Point and combined mutations in a nanobody designed against a Rap1a immunity protein domain

The target was a Rap1a immunity protein domain-containing protein from Hyphomicrobiales.

Target sequence: MTRARKLKISSILAGSLVFAIDSTAFADQQFDADKVMKEMDEVQRYTYLAGVIEGLAVARYMKDGKQSAGMNCIYDWFYDDKSTVDTIYAAFRKYGTYPPGSVVDVLAKQKCGE

Starting nanobody, numbered sequentially rather than by an antibody scheme: QVQLQESGGGLVEAGGSLRLSCLGSGLASIFHQVGWFRQAPGKEREFVASIYLSSGIPNYADSVKGRFTISRDNAKNTVYLQMSSLKPEDTAVYYCAGKRPLKDTVWGQGTQVTVSS

This is the structural model for those sequences.
Amino acid sequence: MTRARKLKISSILAGSLVFAIDSTAFADQQFDADKVMKEMDEVQRYTYLAGVIEGLAVARYMKDGKQSAGMNCIYDWFYDDKSTVDTIYAAFRKYGTYPPGSVVDVLAKQKCGE
Amino acid sequence: QVQLQESGGGLVEAGGSLRLSCLGSGLASIFHQVGWFRQAPGKEREFVASIYLSSGIPNYADSVKGRFTISRDNAKNTVYLQMSSLKPEDTAVYYCAGKRPLKDTVWGQGTQVTVSS
């Protein structure tokens, strides 16, 4: 531990449980699927998902040598299937510690192949 | 109330060219995808071309690949269909269609394209 961390240790050792919990909470700010479900409202979540989907769809198009079928499947899955958003939310709750983009990628591949 | 308005249809000789336009107030902010469909007398409406408005990536029916080009100008809220090497089989009413999330497709009124031999 550095000398700066040694000075912070003194606040933990002398500190109340509330202060130590607050410091731990700040250190626990990793962005994951659980944060999407707990800290975003419905509009924010949908907008976030749309951004992920736009990226995945274009990436699939480029990977497929600029063939549209896989890209079209991903767009149709997200924008035209009423069940998709709820399927993604259920997966975010089940795999809450995973990066949300990775969870969406897996679901898109399950629907639209690789 | 979102409305799409086609223009640019007309009579043209085989081998000729036409450019169709599809204009809608707020088109680029409302729709994620815009396309063209056509319907000849006594036939079902068929897909011609579409474009994703964010990426600009197009799709084409096999029957028009290499002859038709779809493009968009998001600042003008307009989608274009450049039709070249026209054939009598391309004669139809051409409809613009806009897709938005989880809502019914919005259709324009149609514009007649007639290709004479």

All structures and binding outcomes described here were predicted by computation, and none came from an assay.

The P58L variant looked, in the prediction, like a far worse binder than the starting design, which served as the first reference. P58, in the binder's CDR2, had only grazed target S68, yet with leucine the complex could not be modelled reliably. So slight a contact does not explain the loss, although proline may have held the loop in shape.

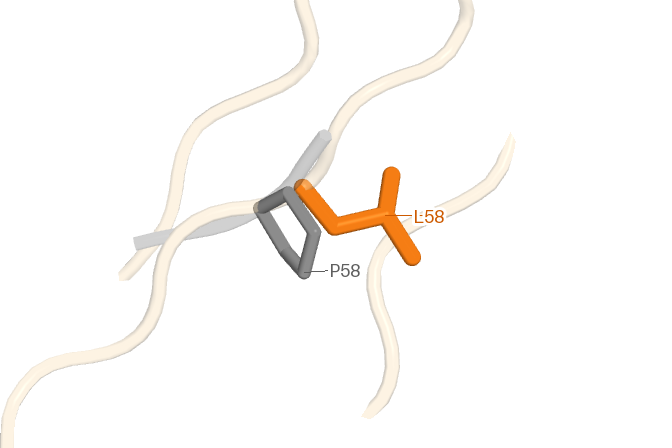
Close-up of P58L, with the old side chain in gray and the new in orange; target residues, blue in these views, are too distant to appear here. Here and below, any dashes link polar atoms that lie close in one sampled model; some don't hold up in repeat predictions, and the text doesn't count them.

With Y52F, binding was expected to decrease sharply relative to the reference. Y52 in CDR2 had rested against target M71 and Y75 and formed a hydrogen bond to N72, whereas the variant had no dependable placement. Phenylalanine keeps the ring but lacks the hydroxyl, suggesting that the polar tip was part of what made tyrosine fit.

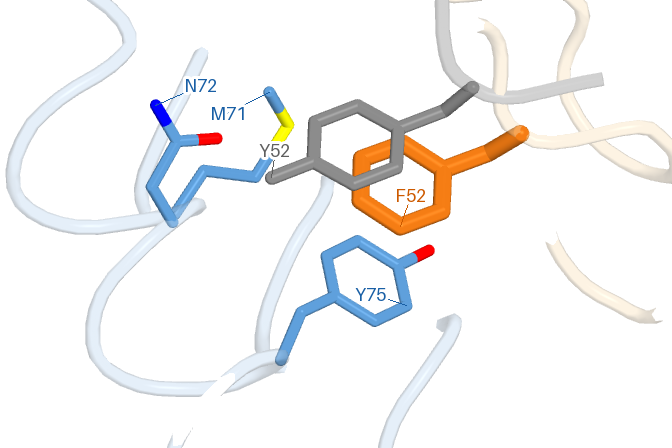
Y52F with target M71, N72 and Y75.

According to the structural model, I57L greatly increased predicted binding. Isoleucine at this CDR2 position had contacted target Y61 and M71; leucine kept both and also reached V58. Elsewhere, binder L102 gained a contact with target D81. Leucine branches farther from the backbone, which probably let it cover this hydrophobic patch more fully. The variant became the reference.

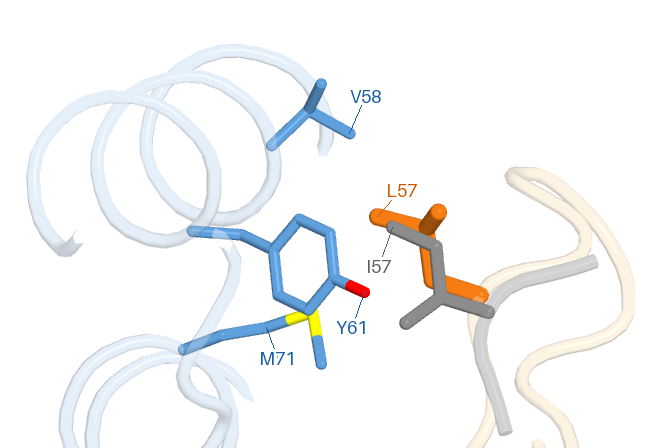
I57L with target V58, Y61 and M71.

P101Y was predicted to be a much weaker binder than the reference. P101 in CDR3 had lain against target Y79, and with tyrosine no convincing complex emerged. The larger ring may not have fitted, or the loop may have needed the rigidity of proline.

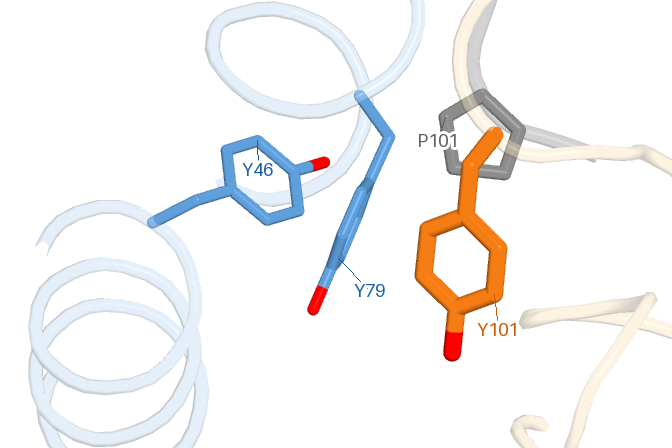
P101Y with target Y46 and Y79.

The L102N variant was predicted to bind more loosely than the reference. L102 in CDR3 had made a backbone-to-backbone hydrogen bond with target Y79 and contacted D80, D81 and K82. Asparagine retained the hydrogen bond and the K82 contact but lost both aspartates. Although these neighbors are charged, the nonpolar bulk of leucine apparently fitted them better than a polar amide.

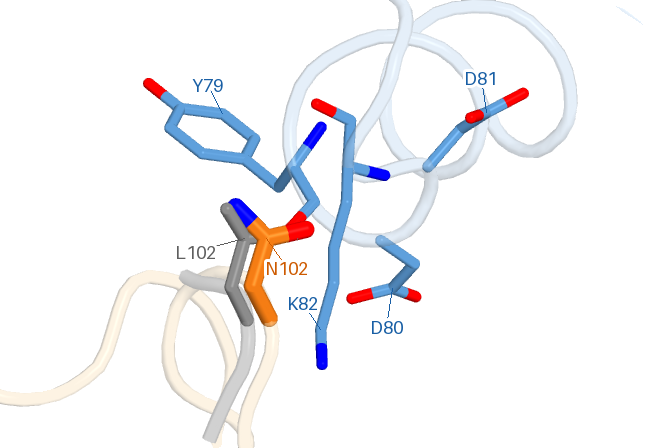
L102N with target Y79, D80, D81 and K82.

For H32Y, predicted affinity rose relative to the reference. Histidine and tyrosine at this CDR1 position both lay against target Y79, so no new partner accounted for the gain. The larger tyrosine ring may simply have made a better aromatic contact. H32Y joined I57L in the reference.

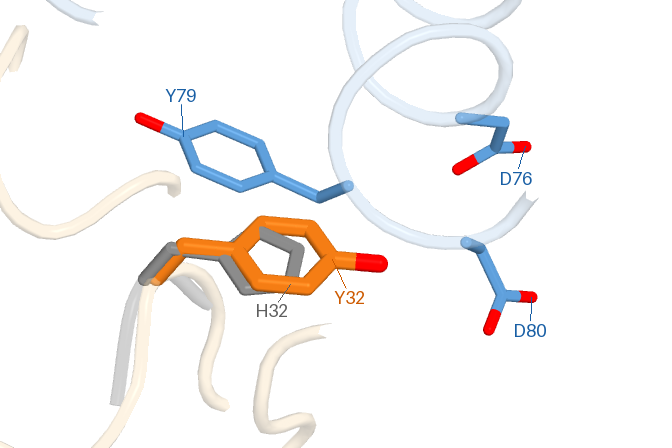
H32Y with target D76, Y79 and D80.

The L57E variant looked like a far worse binder than the reference in the model. Leucine had covered target V58, Y61 and M71, but with glutamate the binder's position became uncertain. Placing a carboxylate against this hydrophobic patch would probably cost favorable interactions with water and return little.

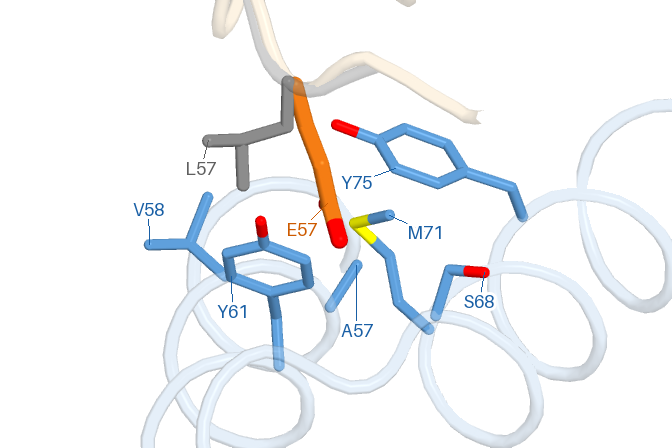
L57E laid onto the earlier design's pose, with target residues including V58, Y61 and M71.

Once I30T was introduced, binding was expected to stay about level with the reference. Neither isoleucine nor threonine at this CDR1 position made a persistent contact with the target, consistent with the indifference to a more polar side chain. The reference was unchanged.

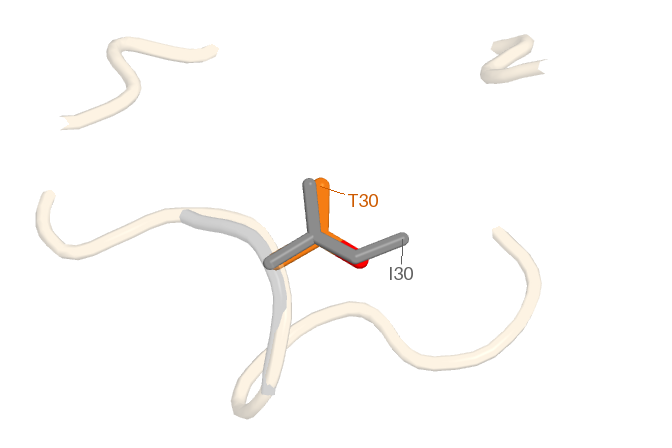
I30T, with no target residue near enough to be drawn.

Together, I30T, L53I and S54V increased binding according to the model. Binder positions 30 and 53 had no lasting target contact before or after. At position 54 in CDR2, serine had only brushed target E54, whereas valine settled against it, perhaps along the nonpolar part of the glutamate side chain. This made S54V a plausible contributor, but it was not tested alone, and an effect of L53I on the loop could not be excluded. All three mutations entered the reference.

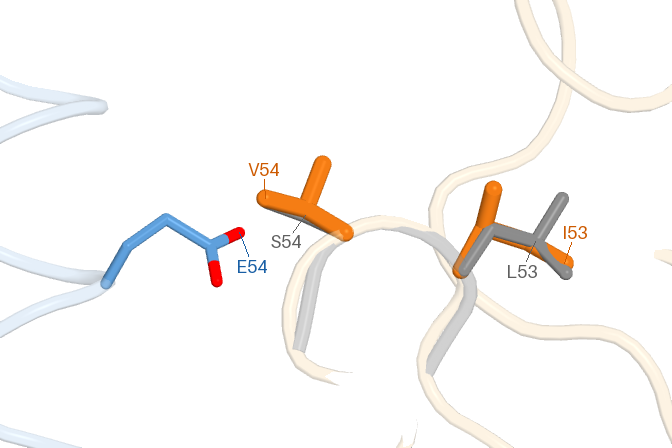
S54V and L53I with target E54.

Y32W was predicted to bind much more weakly than the reference. Tryptophan kept tyrosine's contact with target Y79 and added one with Y75, so the contacts alone did not explain the result. Since tyrosine had also outperformed the smaller histidine, the site may favor a ring of intermediate size.

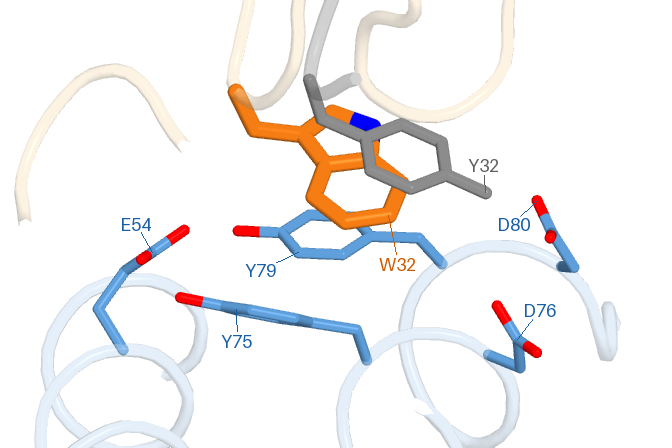
Y32W with target E54, Y75, D76, Y79 and D80.

The Y32K variant was likewise computed to bind far more loosely than the reference. Replacing the ring that met target Y79 left no reliably placed complex. Target D76 and D80 lay nearby, but any attraction to lysine apparently failed to make up for the missing aromatic surface.

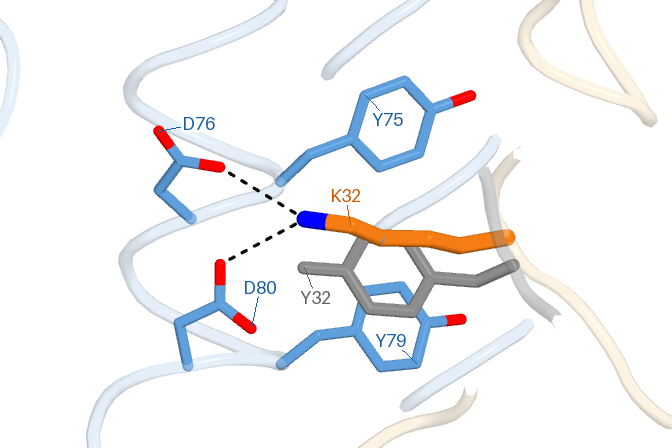
Y32K with target Y75, D76, Y79 and D80.

For the combination of Y32K, S55V and N59H, predicted affinity fell steeply, and the model found no credible binding arrangement. In the reference, binder Y32 contacted target Y79, while in CDR2 S55 was hydrogen-bonded to target Y75 and N59 to target S68 and N72. Valine has no hydroxyl to offer, and histidine presents its polar atoms differently from asparagine. However, Y32K alone had already been highly unfavorable, so the cost of the other two mutations remained unknown.

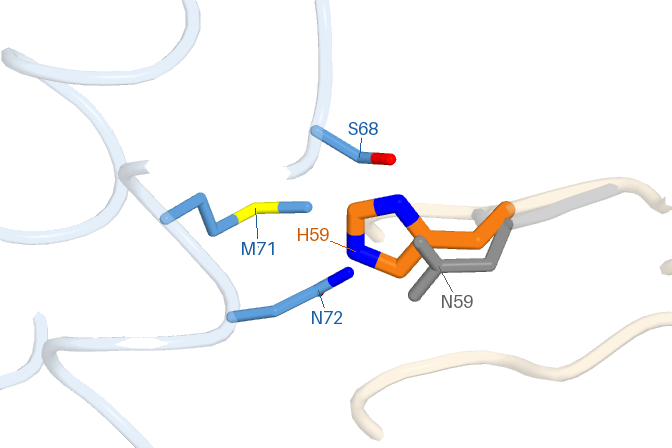
N59H, in the variant laid onto the earlier design's pose, with target S68, M71 and N72.

The Y52I variant looked like a far worse binder than the reference in the prediction. Tyrosine's contacts with target M71, N72 and Y75 gave way to an unresolved interface. Isoleucine offers neither a flat ring nor a hydrogen-bonding group, and, as with phenylalanine, hydrophobicity alone seemed insufficient.

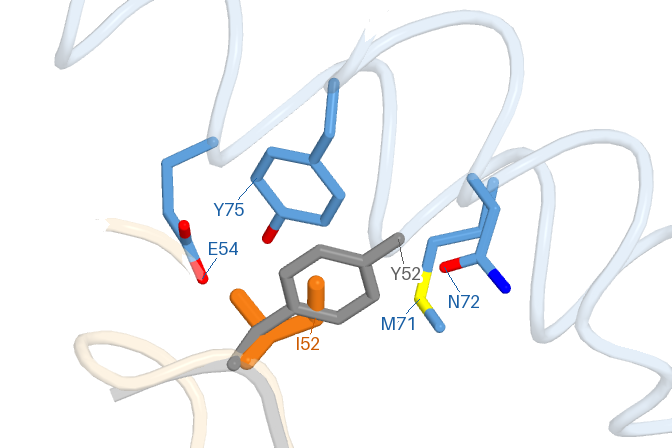
Y52I with target E54, M71, N72 and Y75.

With Y52K, binding was expected to drop far below that of the reference. Lysine nevertheless reproduced tyrosine's contacts with target M71 and Y75 and its hydrogen bond to N72. The surroundings changed: binder Y32 gained a contact with target Y75 and binder N59 rested against target S68, but the hydrogen bonds from S55 to target Y75 and from N59 to target N72 were lost. A flexible, charged chain could thus reach the same partners while apparently failing to support the neighboring network.

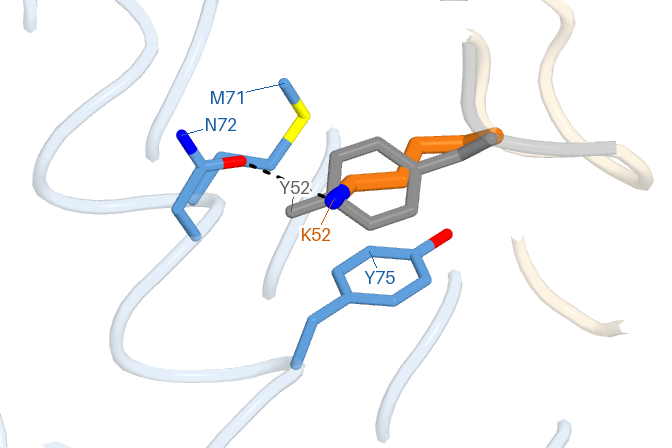
Y52K with target M71, N72 and Y75.

According to the model, Y52E also greatly decreased binding. No trustworthy complex was obtained, so nothing could be seen to replace tyrosine's contacts with target M71, N72 and Y75. Glutamate can accept hydrogen bonds, but it lacks a ring and would bring negative charge near target E54. Taken together, the substitutions suggested that this position needed both the ring and the hydroxyl of tyrosine.

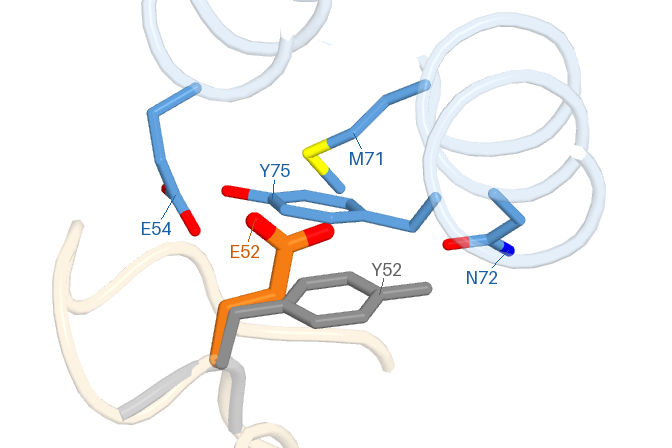
Y52E laid onto the earlier design's pose, with target E54, M71, N72 and Y75.

The variant combining Y32H, V54S and L57I was predicted to be a much weaker binder than the reference. These mutations restored three starting residues. H32 still contacted target Y79, but S54 only skimmed target E54, and I57 kept target Y61 and M71 while losing V58. The hydrogen bond from binder S55 to target Y75 also disappeared. The outcome agreed with the earlier single mutations at positions 32 and 57, although the loss could not be divided among the three reversions.

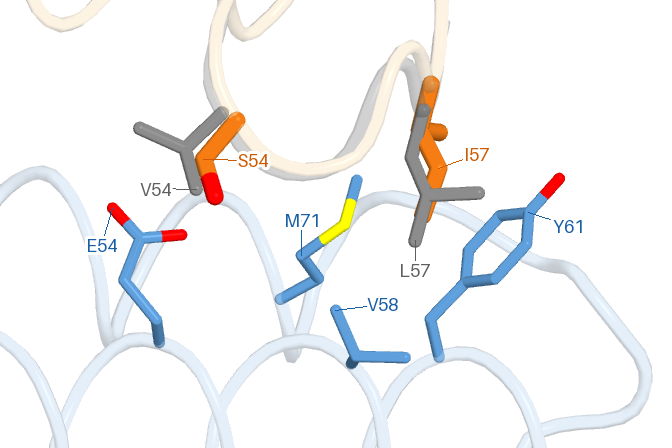
L57I and V54S with target E54, V58, Y61 and M71.

The best design overall therefore carried I30T, H32Y, L53I, S54V and I57L. It was predicted to bind far better than the starting nanobody, through a confidently modelled interface.

Final sequence: QVQLQESGGGLVEAGGSLRLSCLGSGLASTFYQVGWFRQAPGKEREFVASIYIVSGLPNYADSVKGRFTISRDNAKNTVYLQMSSLKPEDTAVYYCAGKRPLKDTVWGQGTQVTVSS

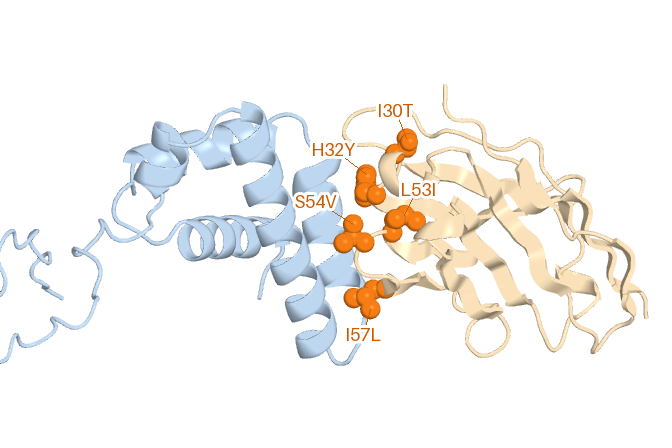
The final complex, with the target in pale blue, the binder in pale orange and the side chains that differ from the start as orange spheres.

Against this largely helical site, the predictions favored a binder whose CDR2 combined hydrophobic contact with hydrogen bonding. Leucine at position 57 best covered target V58, Y61 and M71, and tyrosine at position 52 met target M71 and Y75 while bonding to N72. Proline was preferred over leucine at position 58. Valine at position 54 contacted target E54, and S55 and N59 supplied hydrogen bonds to target Y75, S68 and N72, although none of these three was tested in isolation.

Around target Y79, the predictions favored tyrosine at binder position 32, proline at 101 and leucine at 102, whose backbone bonded to that of Y79. Binder K99 formed a salt bridge with target D80 but was never varied, while position 30 accepted either residue tried. The changes to avoid, on this computed evidence, were charged side chains at positions 32, 52 and 57, bulkier rings such as tryptophan at 32 or tyrosine at 101, asparagine at 102, and any of the tested replacements for Y52, even one that preserved its contacts.